The target is an O-methyltransferase from Paenibacillaceae, one of the enzymes that move a methyl group onto an oxygen atom. The sequence used here may be only one domain of it.

Target sequence: MKMDELPLARQVDLAFRQMHKELSMLSDGTVFLQIRNNRIGKFGIRHYDAANWTESGSVRTTGGLTESQRLAFRNMALEAIKRKTWSHGEIQFEFAVRKGLLTATVQYESNYNMAALDPSVVHV

The binder is a nanobody, a single antibody domain that usually grips through three loops, CDR1 to CDR3. Its residues are numbered straight along the chain.

Starting nanobody: QVQLQESGGGLVQPGGSLRLSCAASGRISSNSSMSWFRQAPGKEREFVAVALRGFNVTFYADSVQGRFTVSRDDAKNTVYLQMNSLKPEDTAVYYCAITNRVTLQGPYEYWGQGTQVTVSS

The predicted pose of the binder on its target:
């Protein structure tokens, strides 16, 4: 099965399934979905170094997303891919959990390739 | 620059239903998030539900999931909270909140004055 040929909405669901463990442990970061030809190519989470270095030796962080928050986040991402107006770019979701509350914002980045420009536009 | 007016609060018996409304005026983005929070006496304000404009996403606090429904009428810039199977612990002042950005549980820029909901036998 070629994962890069799946419908974009299915790919978002699979991406969030892959990331679910990290999202349950991270209190903040940025989920990115790199889009090429209306398909996800690369995806992941940008985050700072985790605070796993406590004096107690505990590596447990309790500030990550709950299951219901992860589902809401995924649904937000599903809606975000419907709203994009380009075929190549990136969608970024900056998220944080503070006092158990999930904040998330969406940023869109459209990408253009100089080499793909039609030579006729240079006659202006 | 955004004004909010809640309505629909009142006194109801346990197991009853109420529907809250919140009308927004002013500059409302196509990406706005409208939510409900509540505050019981002596407690911190807590998140209840959110509905995103333009995104077809709703999200609920665990304590109200399955009993409350948030919805929007974007033509009227109004958010609703249908509250079913009400319990005494739902007694609180309910606040409408909006921000002109996509979010889930906050932060929110504009707040209404609140409407009292009292559930008592």
């Amino acid at each position: 099965m070629k994962m890069d040929e799946l419908p974009l909405a299915r790919q978002v669901d699979l991406a969030f399934r892959q990331m679910h463990k990290e999202l349950s442990m991270l209190s903040d970061g940025t989920v990115f979905l790199q889009i090429r030809n209306n398909r996800i190519g690369k995806f992941g989470i940008r985050h700072y170094d985790a605070a796993n270095w406590t004096e107690s030796g505990s590596v447990r962080t309790t500030g990550g997303l709950t299951e219901s928050q992860r589902l809401a986040f995924r649904n937000m991402a599903l809606e975000a891919i419907k709203r994009k107006t380009w075929s190549h770019g990136e969608i970024q979701f900056e998220f944080a959990v503070r006092k158990g509350l999930l904040t998330a914002t969406v940023q869109y980045e459209s990408n253009y390739n100089m080499a793909a420009l039609d030579p006729s536009v240079v006659h202006v | 620059q955004v004004q909010l007016q809640e309505s629909g609060g009142g006194l109801v018996q346990p197991g009853g239903s109420l529907r809250l409304s919140c009308a927004a005026s002013g500059r409302i983005s196509s990406n706005s998030s409208m939510s409900w929070f509540r505050q019981a006496p002596g407690k911190e304000r807590e998140f209840v539900a959110v509905a995103l404009r333009g995104f077809n996403v709703t999200f609920y606090a665990d304590s109200v999931q399955g009993r409350f429904t948030v919805s929007r009428d974007d033509a009227k810039n109004t958010v609703y909270l249908q509250m079913n199977s009400l319990k005494p612990e739902d007694t609180a002042v309910y606040y409408c909140a909006i921000t002109n950005r996509v979010t889930l549980q906050g932060p929110y820029e504009y707040w209404g004055q609140g409407t009292q909901v009292t559930v008592s036998s």

In the starting model, CDR2 lies along a target helix. The binder's Phe55 rests on target residues Met76, Glu79, Ala80 and Arg83, while its Phe59 covers Ser68, Gln69 and Ala72. CDR3 reaches a neighbouring strand, where the binder's Gln105 hydrogen-bonds to target Gln69 and to the backbone of target Leu102.

Structures and binding effects alike are computed, not measured, and any of them could be wrong. Each candidate alters the current lead, and replaces it only if predicted to bind better.

### F55W

Can a larger aromatic ring do more at the tip of CDR2? Phe55 already packs against the helix at target Met76, Glu79, Ala80 and Arg83, and the replacement is Trp. Predicted affinity is higher, so this candidate becomes the current lead. Trp55 keeps all four contacts and adds target Val106 on a nearby strand, probably because its broader ring system covers more nonpolar surface.

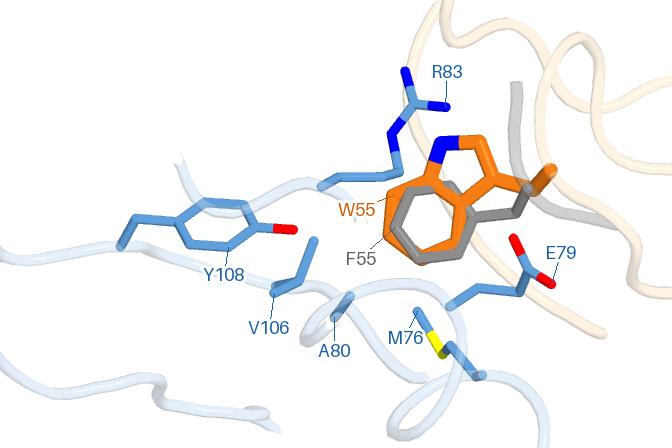
F55W, with the old side chain in gray, the new one in orange and target residues including Met76, Glu79, Ala80, Arg83 and Val106 in blue. The close-ups each come from a single predicted structure, whose polar contacts are dashed; the discussion ignores those that don't recur across predictions.

### F59L and L104F

What if an aromatic and an aliphatic residue trade places between two loops? In CDR2, Phe59 packs on target Ser68, Gln69 and Ala72; in CDR3, Leu104 packs on target Met76 and Leu102. The replacements are F59L and L104F. The modelled interface improves, and both are carried forward. Leu59 keeps its predecessor's contacts, while Phe104 spreads over target Ala72, Phe73, Met76, Leu102 and Ala104. The wider nonpolar contact may help, but the pair was tested together, so neither replacement can claim the gain.

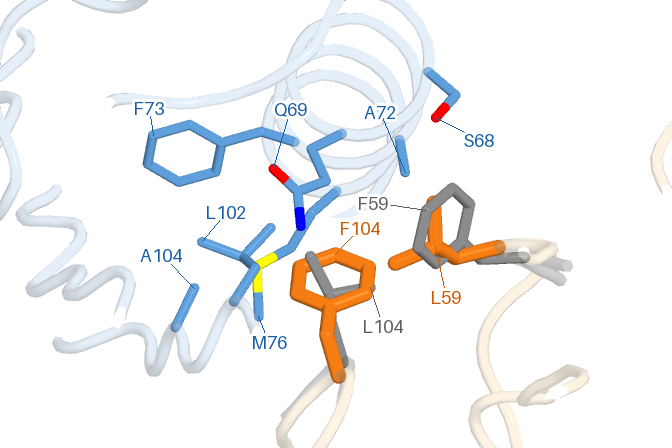
F59L and L104F beside target Ser68, Gln69, Ala72, Phe73, Met76, Leu102 and Ala104.

### L59F

Does position 59 prefer its original Phe now that Phe104 is in place? Leu59 sits on target Ser68, Gln69 and Ala72, and L59F is the only replacement. By the model, this candidate is far less likely to bind, and the current lead stays. Phe59 touches the same three residues, but Phe104 loses target Phe73 and Gln105 loses its packing on target Leu102. The bulkier ring may disturb its neighbours.

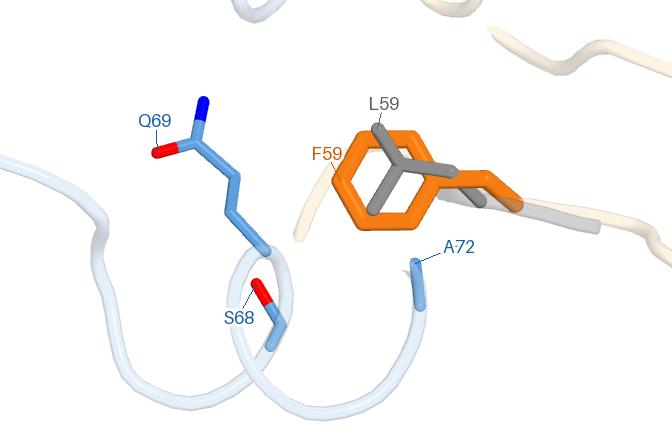
L59F beside target Ser68, Gln69 and Ala72.

### L59I

If a ring is one option here, what about a side chain the same size as Leu but branched closer to the backbone? L59I tests that against the same patch, target Ser68, Gln69 and Ala72. Predicted binding is much weaker, and Leu59 remains. The model gives no reliable placement for this candidate, so its contacts cannot be read; the shape of the side chain, rather than its greasiness, may be what matters.

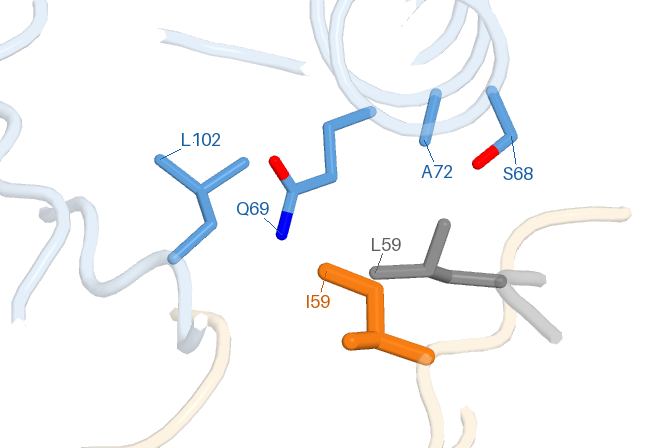
L59I beside target Ser68, Gln69, Ala72 and Leu102.

### V102H

Can a polar, aromatic His serve where a small greasy residue sits? Val102, in CDR3, packs on target Met76. The replacement V102H is predicted to improve binding, and it joins the current lead. Yet His102 makes only light contact with target Met76, Ala104 and Thr105. Elsewhere, the backbone of the binder's Asn56 gains a hydrogen bond to target Glu79. These modest changes do not clearly explain the gain.

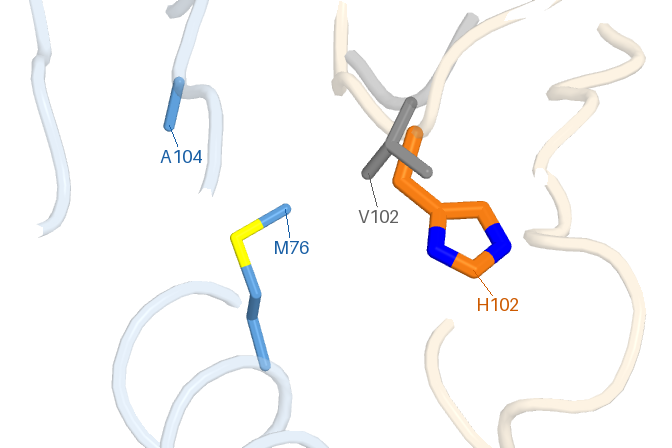
V102H beside target Met76 and Ala104.

### L59Q and P107L

Would a polar side chain suit position 59, with a change in CDR3 alongside it? Leu59 packs on target Ser68, Gln69 and Ala72, whereas Pro107 only grazes target Thr103. With L59Q and P107L together, the modelled interface deteriorates badly, and neither is kept. Gln59 has just slight contact with target Gln69 and Leu102, and Leu107 has no lasting contact. Hydrogen bonds from the binder's Asp62 to target Ser68 and from its Gln105 to target Gln69 also vanish. Losing a nonpolar side chain at 59 may contribute, though the pair cannot be separated.

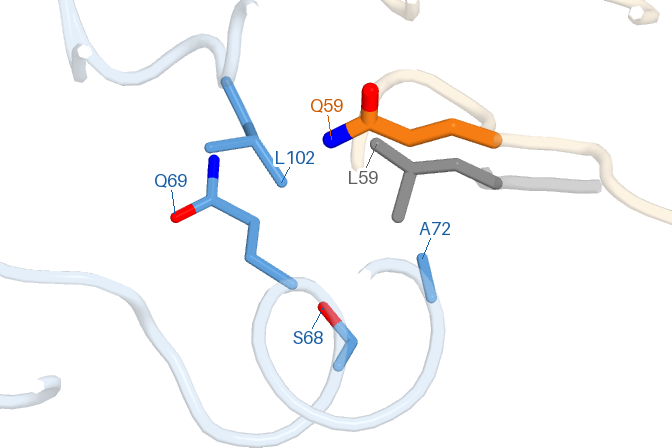
L59Q beside target Ser68, Gln69, Ala72 and Leu102.

### L59F, with His102 present

Does Phe59 fare differently now that the current lead carries His102? L59F again replaces the Leu that covers target Ser68, Gln69 and Ala72. Predicted affinity is far lower, as it was before His102 arrived, so Leu59 stays. Phe59 still packs on the same three residues, and the listed contacts offer no explanation.

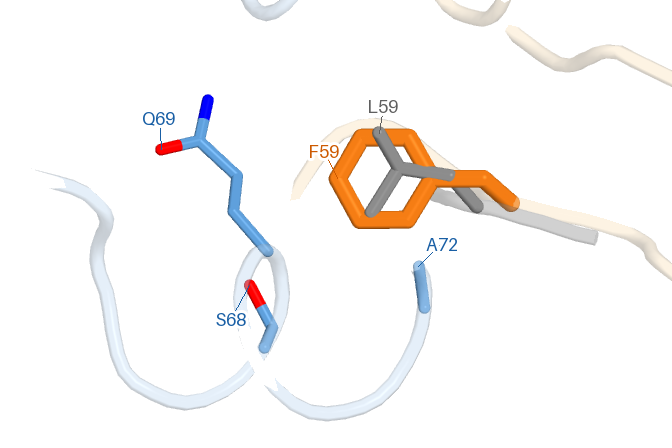
L59F in the His102 background, beside target Ser68, Gln69 and Ala72.

### F104R

Could a long, positively charged side chain replace the ring at the centre of CDR3? Phe104 packs on target Ala72, Phe73, Met76, Leu102 and Ala104. F104R is predicted to impair binding severely, and it is dropped. No trustworthy pose emerges. A likely reason is that a charge is poorly suited to such largely nonpolar surroundings.

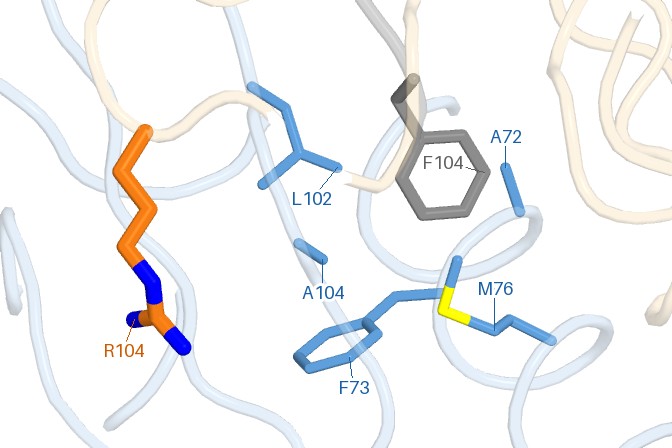
F104R laid onto the earlier design's pose, beside target Ala72, Phe73, Met76, Leu102 and Ala104.

### T103A and Q105W

What happens when CDR3 gives up a hydrogen-bonding side chain for a large ring? The binder's Thr103 lightly touches target Thr103 and Ala104. Its Gln105 hydrogen-bonds to target Gln69, packs on target Leu101 and Leu102, and bonds to the backbone of Leu102 through both side chain and backbone. With T103A and Q105W, the candidate is much less likely to bind, by the model, and the lead is unchanged. Trp105 packs on target Ala72, Phe73, Met76, Leu102 and Thr103, but the whole pose shifts, and Trp55 loses target Val106. The added packing may not repay the lost hydrogen bonds, though two replacements are involved.

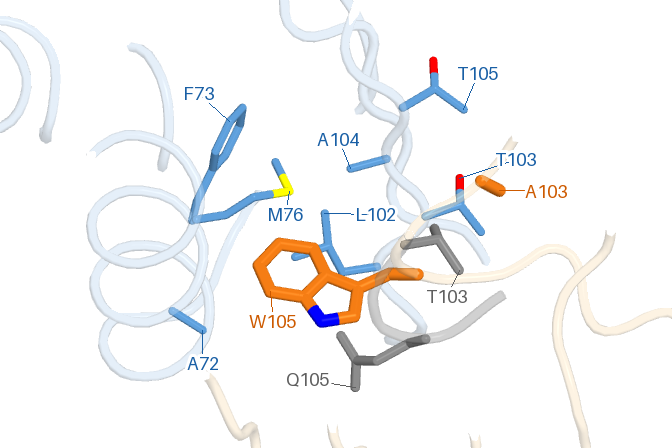
T103A and Q105W with the old binder laid onto the new pose, beside target residues including Ala72, Met76, Leu102 and Thr103.

### Q105I

Can a smaller nonpolar residue take over from Gln105 on its own? The same hydrogen bonds to target Gln69 and Leu102 are at stake. Predicted binding is far weaker with Q105I, so Gln105 stays. Ile105 packs on target Leu102 and Thr103, and its backbone now pairs with that of target Ala104. Ile cannot replace the side-chain hydrogen bonds of Gln, which probably counts against it.

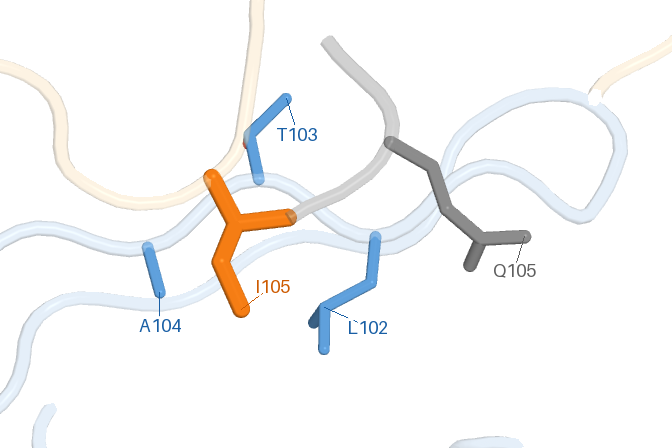
Q105I with the old binder laid onto the new pose, beside target Leu102, Thr103 and Ala104.

### F104V

Is a small nonpolar side chain enough at position 104? Phe104 spans target Ala72, Phe73, Met76, Leu102 and Ala104, and F104V trims it sharply. The modelled interface is much worse, and the replacement is not kept. The pose is too uncertain to read, but Val may be too short to fill the space.

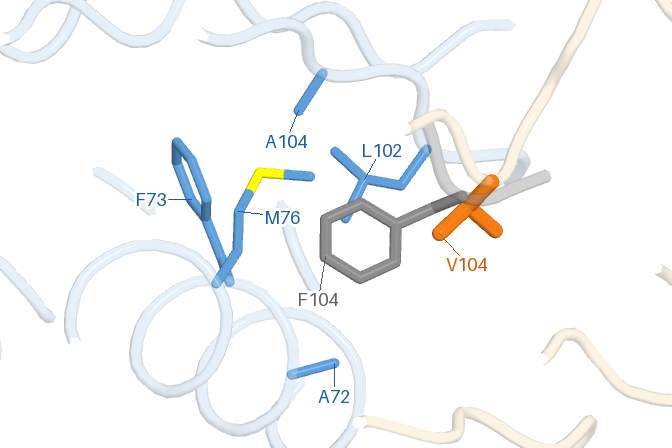
F104V laid onto the earlier design's pose, beside target Ala72, Phe73, Met76, Leu102 and Ala104.

### T103V

Does the binder's Thr103 need its hydroxyl group? It only skims target Thr103 and Ala104, and T103V swaps that hydroxyl for a methyl. Predicted affinity is essentially unchanged, so the current lead stays. Val103 packs on target Thr103, and the backbone of the binder's Gly106 gains a hydrogen bond to that same residue. The hydroxyl appears dispensable.

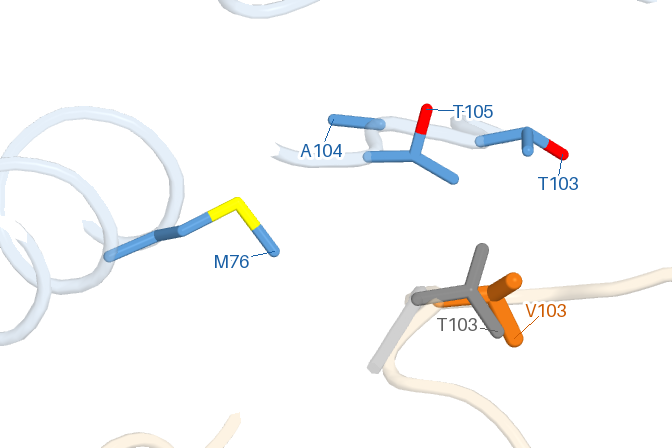
T103V beside target Met76, Thr103, Ala104 and Thr105.

### F104L

How does Leu, the starting residue, compare with Phe at position 104 now? F104L gives up a ring that touches target Ala72, Phe73, Met76, Leu102 and Ala104. The model sees no meaningful difference in binding, and Phe104 is retained. Leu104 packs on only target Met76 and Leu102, which suggests that a sizeable, fully nonpolar side chain is enough here.

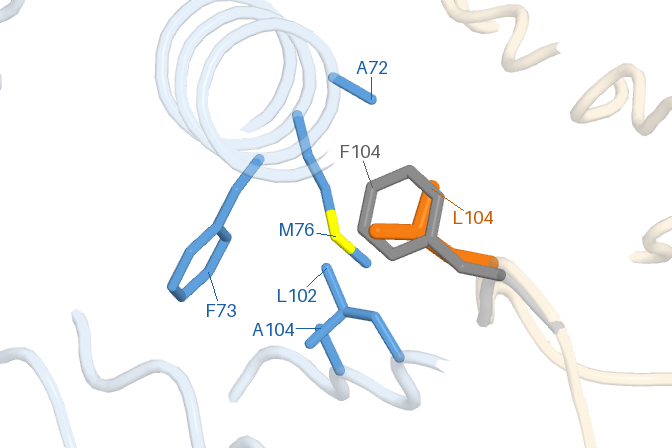
F104L beside target Ala72, Phe73, Met76, Leu102 and Ala104.

### L52F and V57T

Can CDR2 tolerate a bulkier residue at 52 and a more polar one at 57? Leu52 merely brushes target Met76, while Val57 packs on target Asn75 and Glu79. Together, L52F and V57T are predicted to impair binding greatly, and neither is adopted. Phe52 finds no stable contact, and Thr57 keeps only a faint one with target Glu79. Weaker packing at 57 may play a part, but the two effects are not separated.

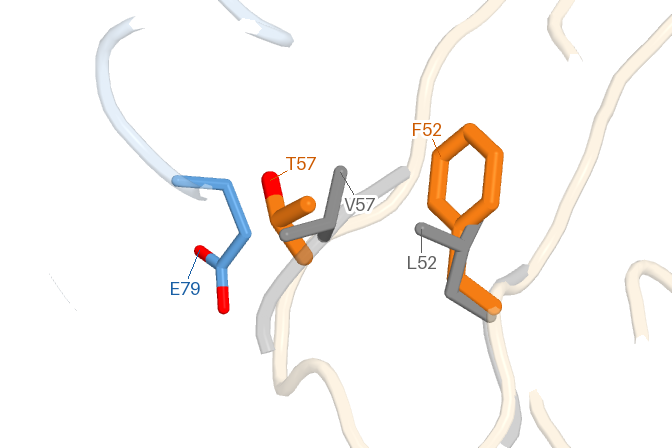
L52F and V57T with the old binder laid onto the new pose, beside target Glu79.

### F104D

What does a negative charge do at position 104? F104D puts a short, acidic side chain where Phe104 meets target Ala72, Phe73, Met76, Leu102 and Ala104. This candidate is far less likely to bind, by the model, and Phe104 stays. There is no dependable pose to inspect; a charge facing mostly nonpolar residues is the probable problem.

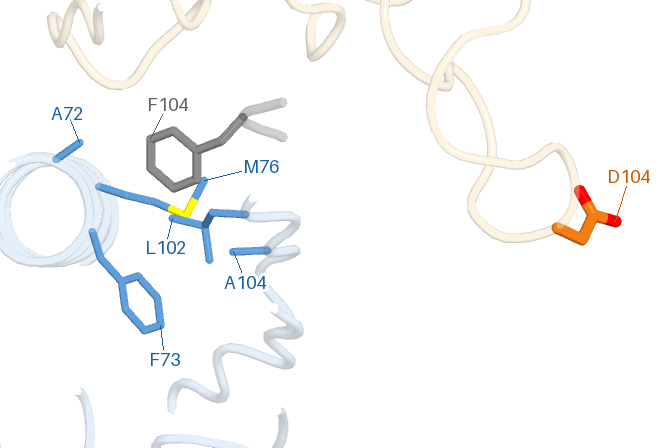
F104D laid onto the earlier design's pose, beside target Ala72, Phe73, Met76, Leu102 and Ala104.

### W55F and N56G

Can the tip of CDR2 be slimmed down? Trp55 packs on target Met76, Glu79, Ala80, Arg83 and Val106, and the backbone of Asn56 hydrogen-bonds to target Glu79. With W55F and N56G, predicted binding is much weaker, and the current lead holds. The new contacts cannot be assigned with confidence. The smaller ring and the more flexible Gly could each contribute.

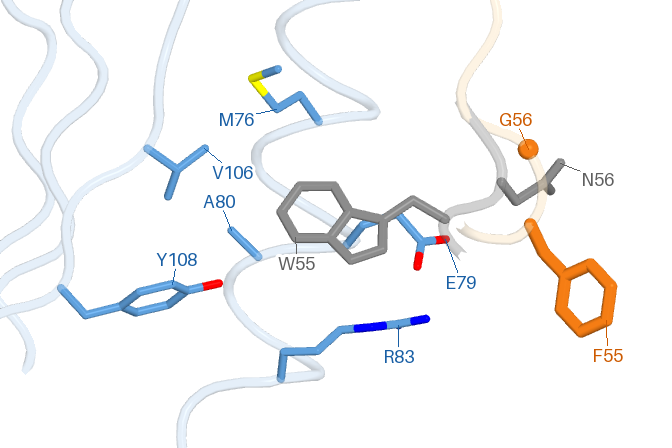
W55F and N56G laid onto the earlier design's pose, beside target residues including Met76, Glu79, Ala80, Arg83 and Val106.

### F104Y

Does adding a single hydroxyl to Phe104 matter? F104Y keeps the ring that faces target Ala72, Phe73, Met76, Leu102 and Ala104. Predicted affinity drops steeply, and the replacement is rejected. Once more the model settles on no clear pose. The polar hydroxyl may be unwelcome in a nonpolar setting.

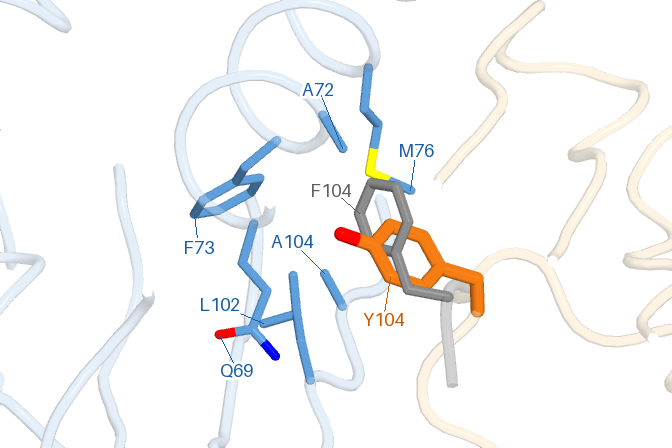
F104Y laid onto the earlier design's pose, beside target Gln69, Ala72, Phe73, Met76, Leu102 and Ala104.

### L52I and T58H

Can two lightly engaged CDR2 residues be changed without harm? Leu52 grazes target Met76, and the binder's Thr58 grazes target Ala72. The pair L52I and T58H is predicted to weaken binding, plainly though not drastically, so the lead remains. Both new side chains touch the target as lightly as the old ones. Val57 gains target Met76, but the backbone hydrogen bond from Asn56 to target Glu79 disappears, which may account for some of the loss.

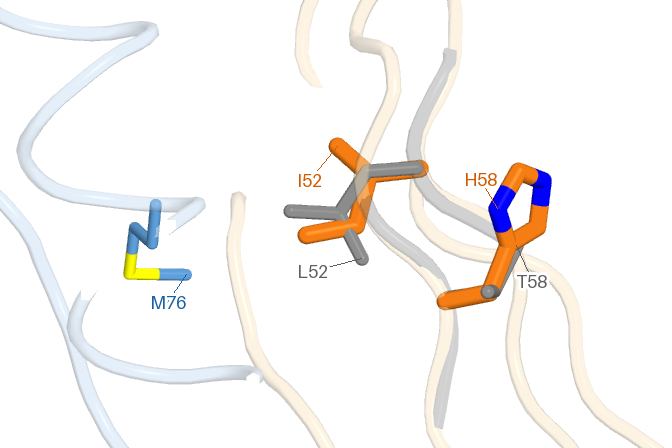
L52I and T58H beside target Met76.

### The final design

The best design overall carries F55W, F59L, V102H and L104F, and is predicted to bind far more strongly than the starting nanobody.

Final nanobody: QVQLQESGGGLVQPGGSLRLSCAASGRISSNSSMSWFRQAPGKEREFVAVALRGWNVTLYADSVQGRFTVSRDDAKNTVYLQMNSLKPEDTAVYYCAITNRHTFQGPYEYWGQGTQVTVSS

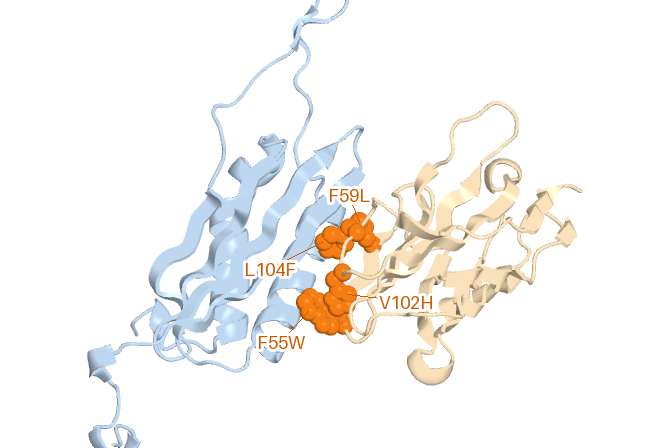
The whole final complex, with the target in pale blue, the binder in pale orange and the side chains that differ from the start as orange spheres.

### What this target wants from a binder

The predictions favor a binder that lays nonpolar side chains along the target's helix and hydrogen-bonds to its neighbouring strand. At 55, they favor a broad aromatic: Trp improves on Phe, although the later return to Phe was mixed with N56G. At 59, Leu is the choice. Phe and Ile each fare far worse alone, and Gln does so alongside P107L.

Position 104 calls for a sizeable, fully nonpolar side chain. Phe and Leu are about equal, while Val, Tyr, Arg and Asp all fall far behind. That near tie, with the failure of L59F, hints that Leu59 mattered more than Phe104 when the two arrived together.

Gln105 is best kept for its hydrogen bonds to target Gln69 and Leu102; Ile loses heavily, as does Trp paired with T103A. His is favored over Val at 102, for reasons the contacts leave open, and 103 accepts Thr or Val equally. Around 52, 56, 57 and 58, caution is sensible: every change there was predicted to hurt, but always in combination, so no single residue can be blamed.